The target is a DUF952 domain-containing protein from Cyanophyceae, or possibly one domain of it. Its site spans helices, a strand and nearby loops, and the binder is an antibody Fv.

Target sequence: MQIVFHIVARKETENRKSRAYYEPSSLLTEGFIHCSYLHQVCRVANLFYQGQTDLLLMEIDKTKIGCQVIDEDLYDSGETFPHVYGKIPWYAVIAVHEFPTNEDGTFNLPSSVVAK

Starting design: VH: QVQLVQSGGEVKKPGASVKVSCKASGYTIGSRPLSWVRQAPGQGLEWMGWIYQKINRTNYEQKFQGRVTMTTDTSTGTAYMELRSLTSDDTAVYYCARERLFYKMFRSHYNNAVWGQGTTVTVSS VL: DIQLTQSPDSLAVSLGERATINCKSSQSLDELLGGENYLAWYQQKPGQPPKLLIYWASNRLSGVPDRFSGSGSGTDFTLTISSLQAEDVAVYYCQQHYILRITFGGGTKVDIK

Predicted complex (target, then binder):
Amino acid sequence: MQIVFHIVARKETENRKSRAYYEPSSLLTEGFIHCSYLHQVCRVANLFYQGQTDLLLMEIDKTKIGCQVIDEDLYDSGETFPHVYGKIPWYAVIAVHEFPTNEDGTFNLPSSVVAK
Amino acid sequence: QVQLVQSGGEVKKPGASVKVSCKASGYTIGSRPLSWVRQAPGQGLEWMGWIYQKINRTNYEQKFQGRVTMTTDTSTGTAYMELRSLTSDDTAVYYCARERLFYKMFRSHYNNAVWGQGTTVTVSS
Amino acid sequence: DIQLTQSPDSLAVSLGERATINCKSSQSLDELLGGENYLAWYQQKPGQPPKLLIYWASNRLSGVPDRFSGSGSGTDFTLTISSLQAEDVAVYYCQQHYILRITFGGGTKVDIK
């Protein structure tokens, strides 16, 4: 698996042109960036992001991240997730997709992701 | 079931060291952060630090920096906390506690959801 | 460093009555992206290790009776026991786990009046 996804608020990507790295505050608070593999994206979105608007989905080349990426279950959920233990260089981000919310507050994978 | 079982109580003289063990069952030691917390008689809880072996990280509270060492031994499923240069102020019950995260949008919250039974360390002249 | 100040230090409440415990942080614990606060509550009964009750300031851990509730945001947090029972005699601690560090409050002892 070479691709991981990250759900992000639009405002967190607004400094992309002026910075070499995506460096969210989760690195300060819990020490990692939570990511998902393709098959996990909508489940995470529908469990934890219901009704949230103005989201983007970052598509990231895992091989270009450079820091440690660990598949782990820290939540006693029975499922592992890829956690990035450092900042992500913006050149590792293949695409940033619109991640619109359905009228009922749920999410589907963007067509721009599925077409690949 | 996740369980943490600690070594038995110890009596030490000032200047000595103590090494408390914490044996994990129901999960792989070192696959999660593990905190060490102590409680002096009649006092509150005092965080000493945590270790996350899988990412090769430790974080010690400043008060203990330089005299505490936290390790794990994955072959025996056991974590250790060694406290050196003991004084009577180090008399306490020492706990290990496994971290568990709770996810909400964009973030995770670490908590001490599973605790060992405690190890009493008495430092007396 | 973050300091957590609990009040009162001890509290005596009649069976079936409400107990209220306060925790004040020296710095804001708010998280703008989700509106949640990095505060937990623990119960410690005599001779036992602490037990997690509340995470994210207000979320009850599975298996914790619904008479326990957490509230508050920013710097001011409250644990409420809506109808005190004999088994609730314990010391209660607030805890912050933020910026990869843990801080405990000083504790509040709850007894039956």

The site includes target stretches Ser25 to His34 and Ile70 to Asp76, along with Phe48, Tyr49 and Tyr85. Numbering runs sequentially along each chain rather than by an antibody scheme. All structures and binding outcomes here are computed predictions, untested by experiment. Each mutant is made from, and compared with, the best design so far, called the template.

## Mutant 1

Q: Heavy-chain I55V/Y110K replaces Ile55, which rests on target Ile70 and Tyr85, and Tyr110, which lies against target Glu30 and hydrogen-bonds to its backbone. Does this affect binding?

A: It seems to: predicted binding weakens greatly. No reliable bound arrangement emerges, so there are no new contacts to explain the loss. The starting design remains the template.

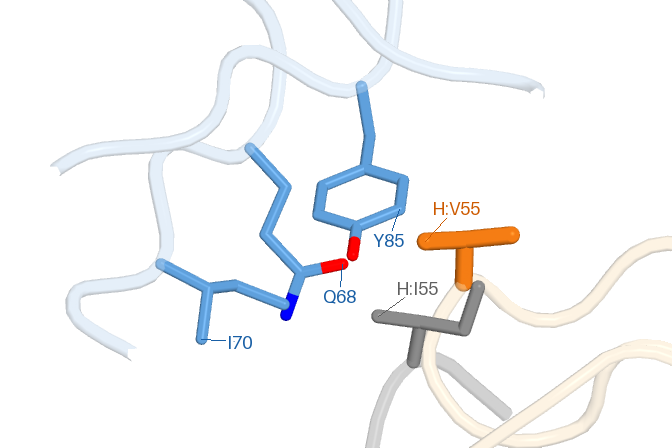
Heavy-chain I55V is shown with the old side chain gray, the new one orange, and target Gln68, Ile70 and Tyr85 blue. In every panel, a dashed line is a polar contact in that particular model; the text goes by what most predictions agree on, which may be fewer bonds.

## Mutant 2

Q: Heavy-chain R100L/F106M replaces Arg100, salt-bridged to target Asp76, and Phe106, which contacts target Val8, Ala9, Tyr49 and Leu55. Is it an improvement or a regression?

A: Neither; it is predicted to perform on par, and the template stays. The antibody shifts, leaving Leu100 without a steady partner and Met106 on target Tyr75. Heavy-chain Arg98 loses its salt bridge, but heavy-chain Tyr103 gains contacts with target Glu30, Phe32 and Leu74, which may compensate.

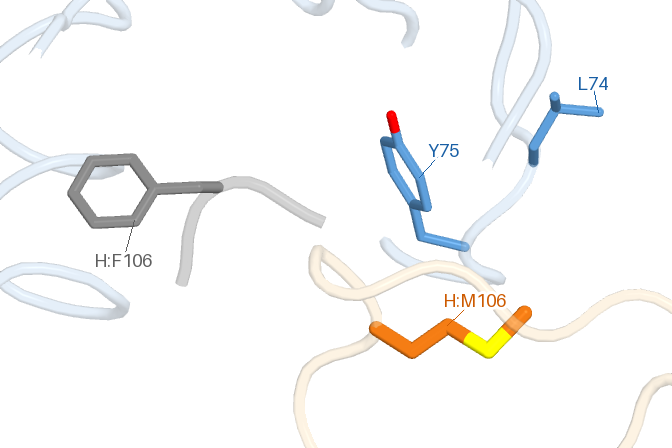
Heavy-chain F106M is shown near target Leu74 and Tyr75, with the old binder overlaid on the new pose.

## Mutant 3

Q: Heavy-chain I55V returns beside target Ile70 and Tyr85, now with light-chain I99L, where the isoleucine only grazes target Leu28 and Thr29. Does this mutant gain or lose affinity?

A: It gains predicted affinity and becomes the template. Val55 keeps both partners, Leu99 settles against target Leu28, and heavy-chain Arg57 gains a hydrogen bond to the target Gly31 backbone. Leucine's shape may fit better, though neither substitution is tested alone. Since Val55 is tolerated here, Y110K is the likelier cause of the first mutant's loss.

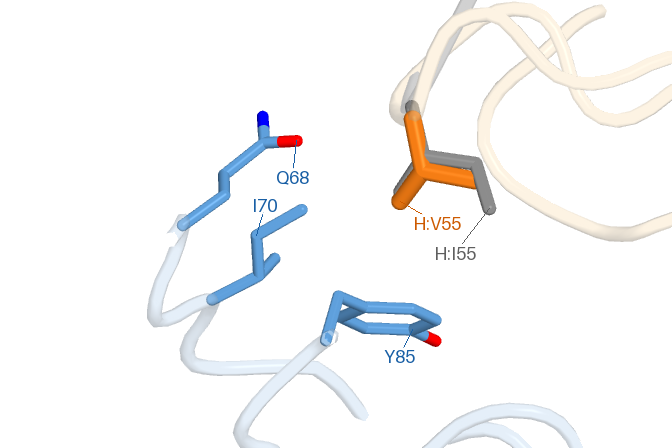
Heavy-chain I55V is shown beside target Gln68, Ile70 and Tyr85.

## Mutant 4

Q: Heavy-chain M105G/R107S replaces Met105, which lies against target Tyr49 and Gln52, and Arg107, hydrogen-bonded to target Ser25. Could it cost the binder some grip?

A: Yes, the modelled grip loosens. Gly105 only brushes target Phe48 and Tyr49, Ser107 hardly reaches target Glu30, and heavy-chain Ser108 loses its hydrogen bond to target Tyr75. Both replacements are probably too short to do the old jobs.

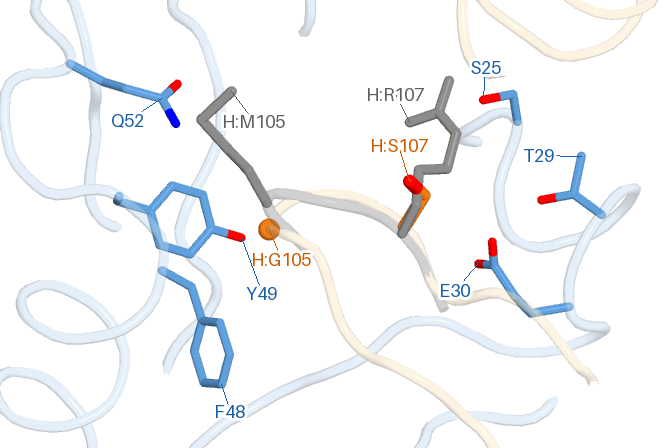
Heavy-chain M105G/R107S is shown with target Ser25, Glu30, Phe48, Tyr49 and Gln52.

## Mutant 5

Q: Heavy-chain Y103P/R107S removes the same arginine from target Ser25, along with Tyr103, which nestles among target His34, Phe48, Tyr49 and Tyr75 and hydrogen-bonds to Tyr49. Does it sacrifice binding strength?

A: Yes, a great deal of predicted strength is sacrificed. Pro103 contacts only target Glu30 and Tyr75, Ser107 has no stable partner, and heavy-chain Phe106 loses its backbone hydrogen bond to target Tyr49. Proline likely fills the aromatic pocket poorly and may distort the loop.

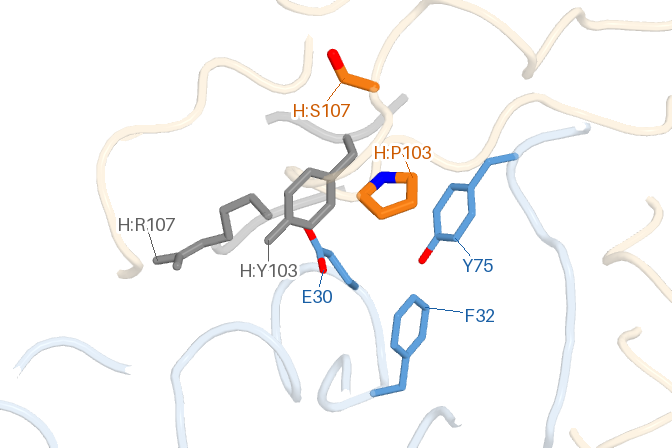
Heavy-chain Y103P/R107S is shown near target Glu30, Phe32 and Tyr75, with the old binder overlaid on the new pose.

## Mutant 6

Q: Heavy-chain S31E/F106G replaces Ser31, which skims target Leu74, and Phe106, which contacts target Val8, Ala9, Tyr49 and Leu55. Is binding impaired?

A: Not at all; predicted binding is enhanced, and both substitutions join the template. Heavy-chain Glu31 still only skims Leu74, while Gly106 keeps the backbone hydrogen bond to Tyr49. New hydrogen bonds link heavy-chain Arg32 to the target Leu74 backbone and light-chain Glu31 to target Ser25. Light-chain Tyr98 takes over from light-chain Leu33 against target Thr29. The phenyl ring appears dispensable, and glycine may let the loop settle, but the credit cannot be divided between the substitutions.

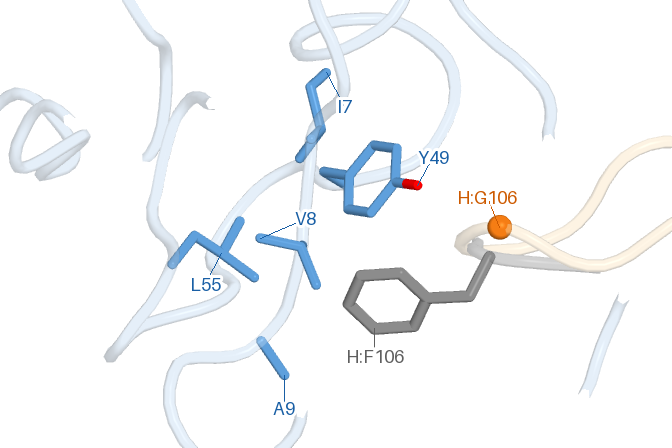
Heavy-chain F106G is shown with target Ile7, Val8, Ala9, Tyr49 and Leu55.

## Mutant 7

Q: Heavy-chain Y103P/M105G takes Tyr103 from its pocket, which now includes target Val44, and Met105 from target Tyr49 and Gln52. Does this affect binding?

A: It seems to: computed binding weakens. Pro103 touches only target Phe48 and Tyr75. The Gly105 backbone hydrogen-bonds to Gln52, but heavy-chain Gly106 loses its bond to Tyr49. The new bond probably cannot repay the lost packing.

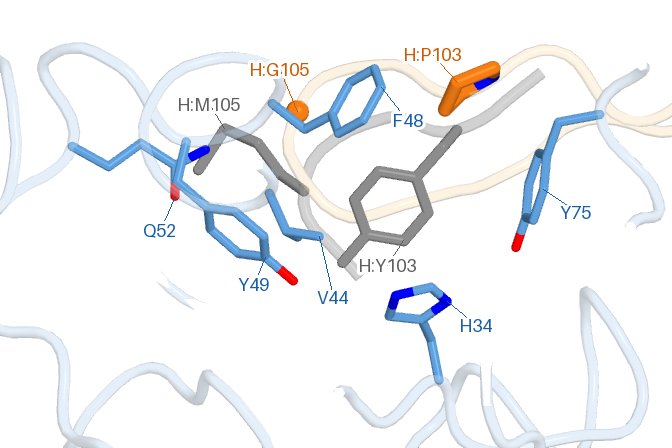
Heavy-chain Y103P/M105G is shown among target His34, Val44, Phe48, Tyr49, Gln52 and Tyr75.

## Mutant 8

Q: Heavy-chain Y52K/K54R replaces Tyr52, hydrogen-bonded to target Glu72, and Lys54, which lies on target Ile70 and bonds to the target Asp71 backbone. Is it an improvement or a regression?

A: A predicted regression. Lys52 bonds to the target Glu30 backbone instead, and Arg54 keeps only the Ile70 contact. Although this strand is acidic, well-placed hydrogen bonds seem to matter more than added positive charge.

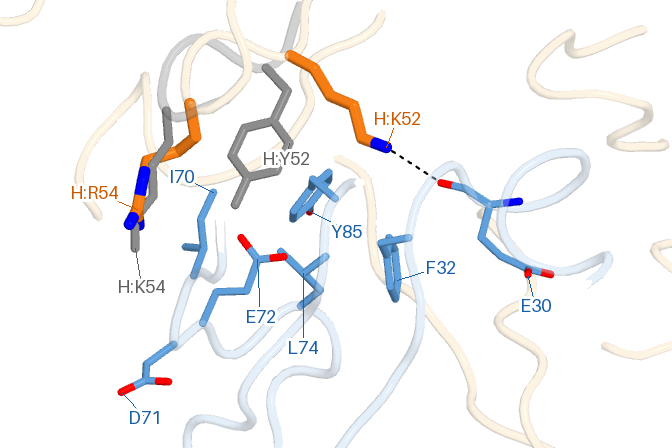
Heavy-chain Y52K/K54R is shown with target Glu30, Ile70, Asp71 and Glu72.

## Mutant 9

Q: Heavy-chain Y103H alters the pocket tyrosine, and light-chain L100S replaces a leucine resting on target Thr29 and Glu30. Does this mutant gain or lose affinity?

A: It loses predicted affinity by a wide margin. His103 retains target His34, Phe48 and Tyr75 but loses Val44 and Tyr49, while Ser100 only grazes target Leu28 and Thr29. The smaller ring may not span the pocket, and the missing leucine may add to the cost.

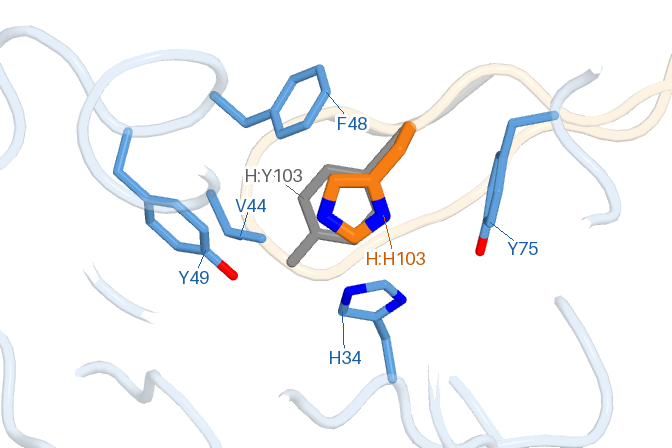
Heavy-chain Y103H is shown among target His34, Val44, Phe48, Tyr49 and Tyr75.

## Mutant 10

Q: Heavy-chain T58R/R107S replaces Thr58, which has no lasting target contact, and Arg107, bonded to target Ser25. Could it cost some grip?

A: Yes, the modelled grip loosens sharply. Arg58 finds no steady partner either, and Ser107 merely brushes target Glu30. Losing the Ser25 bond plausibly contributes, but the contacts do not explain so large a drop.

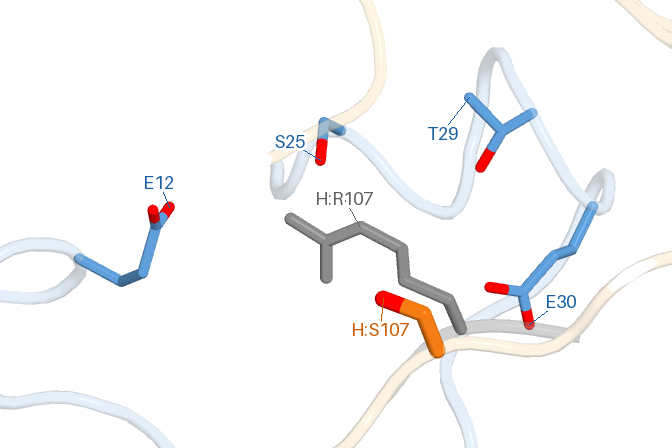
Heavy-chain R107S is shown with target Glu12, Ser25, Thr29 and Glu30.

## Mutant 11

Q: Heavy-chain R100S/Y103N replaces the pocket tyrosine and Arg100, which pairs with target Asp76 and bonds to the target Tyr75 backbone. Does it sacrifice binding strength?

A: Yes, expected strength falls steeply. Ser100 scarcely meets target Leu74 and Asp76, and Asn103 reaches only target Phe48 and Tyr75. Heavy-chain Met105, Arg107 and Ser108 also lose contacts, suggesting that the smaller side chains unsettle much of the loop.

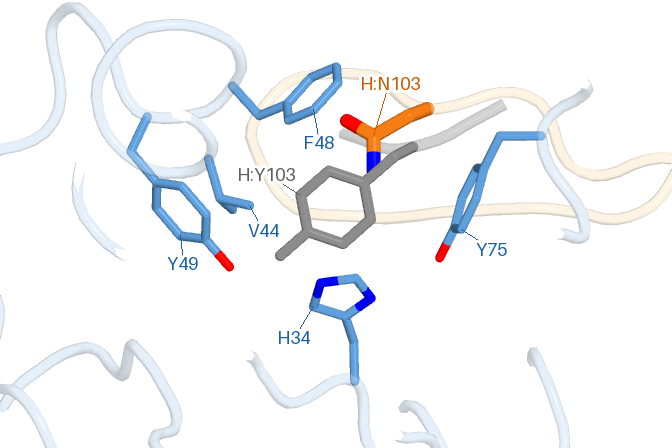
Heavy-chain Y103N is shown among target His34, Val44, Phe48, Tyr49 and Tyr75.

## Mutant 12

Q: Heavy-chain L101Y replaces a leucine against target Phe32, Leu74 and Tyr75, and light-chain L100N replaces the one on target Thr29 and Glu30. Is binding impaired?

A: Yes, predicted binding is impaired. Tyr101 keeps the same partners and the backbone hydrogen bond to Leu74. Asn100 only skims target Leu28 to Gly31, and heavy-chain Tyr110 lets go of Glu30, although light-chain His97 gains a bond to the Thr29 backbone. The cost may therefore arise around Glu30, from either substitution.

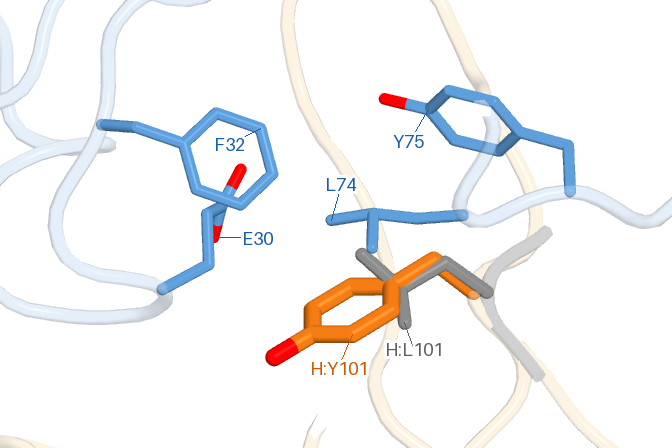
Heavy-chain L101Y is shown with target Glu30, Phe32, Leu74 and Tyr75.

## Mutant 13

Q: Heavy-chain R100L replaces the arginine holding target Tyr75 and Asp76, and light-chain L100F enlarges the leucine on target Thr29 and Glu30. Does this affect binding?

A: It seems to: computed binding weakens greatly. Heavy-chain Leu100 touches Tyr75 and Asp76 without the polar bonds, and light-chain Phe100 lies on target Glu30 and Gly31. R100L is tolerated in mutant 2, with a different companion and pose, so the lost charge may matter only in this pose, or the bulkier ring may fit poorly.

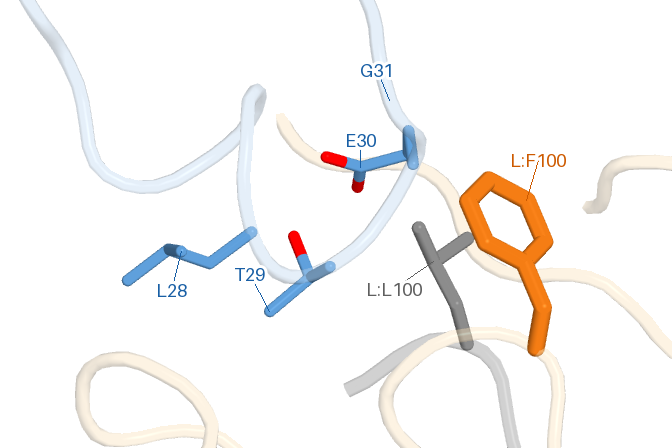
Light-chain L100F is shown with target Leu28, Thr29, Glu30 and Gly31.

## Mutant 14

Q: Heavy-chain R98N replaces another arginine salt-bridged to target Asp76, and light-chain L100V shortens the leucine on target Thr29 and Glu30. Is it an improvement or a regression?

A: A large predicted regression. The antibody cannot be placed reliably on the target, so contacts cannot show whether lost charge or lost packing matters more.

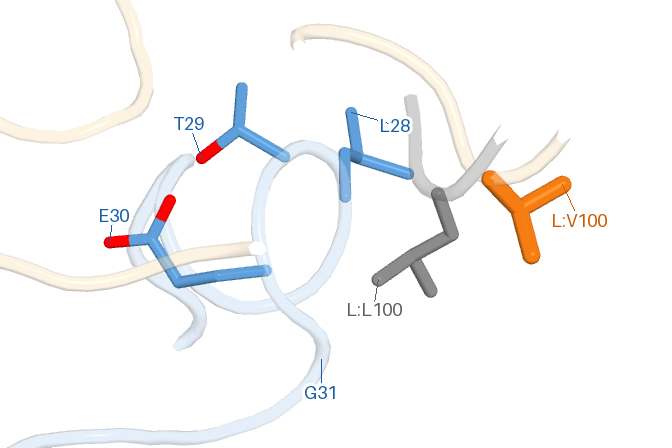
Light-chain L100V is shown near target Leu28 to Gly31, with the mutant overlaid on the template's pose.

## What the target wants

The best design is mutant 6, carrying heavy-chain S31E/I55V/F106G and light-chain I99L. It is predicted to bind better than the start, with a confidently modelled interface.

Final design: VH: QVQLVQSGGEVKKPGASVKVSCKASGYTIGERPLSWVRQAPGQGLEWMGWIYQKVNRTNYEQKFQGRVTMTTDTSTGTAYMELRSLTSDDTAVYYCARERLFYKMGRSHYNNAVWGQGTTVTVSS VL: DIQLTQSPDSLAVSLGERATINCKSSQSLDELLGGENYLAWYQQKPGQPPKLLIYWASNRLSGVPDRFSGSGSGTDFTLTISSLQAEDVAVYYCQQHYLLRITFGGGTKVDIK

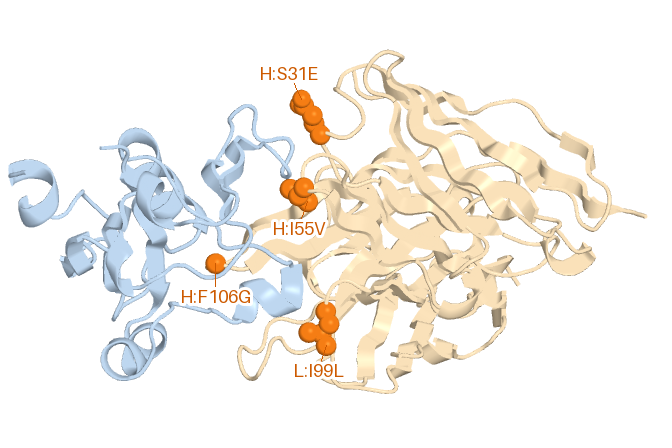
The final complex is shown with the target pale blue, the binder pale orange and the changed side chains as orange spheres.

Because substitutions come in pairs, preferences at single positions are inferred. The predictions favor tyrosine at heavy-chain 103, filling the target's aromatic pocket and bonding to Tyr49, with heavy-chain Leu101 and Met105 packing nearby. They favor arginines at heavy-chain 32, 98 and, less certainly, 100 around target Asp76, and heavy-chain Tyr52 and Lys54 as hydrogen-bond donors to the strand. Along target Ser25 to Glu30, they favor leucines at light-chain 99 and 100, with hydrogen bonds from heavy-chain Arg107 and Tyr110.

Heavy-chain 106 appears to need only its backbone, and valine suffices at heavy-chain 55. The predictions discourage shrinking heavy-chain 103, 105 or 107, placing lysine at heavy-chain 52 or 110, and exchanging light-chain Leu100 for a polar, shorter or bulkier side chain.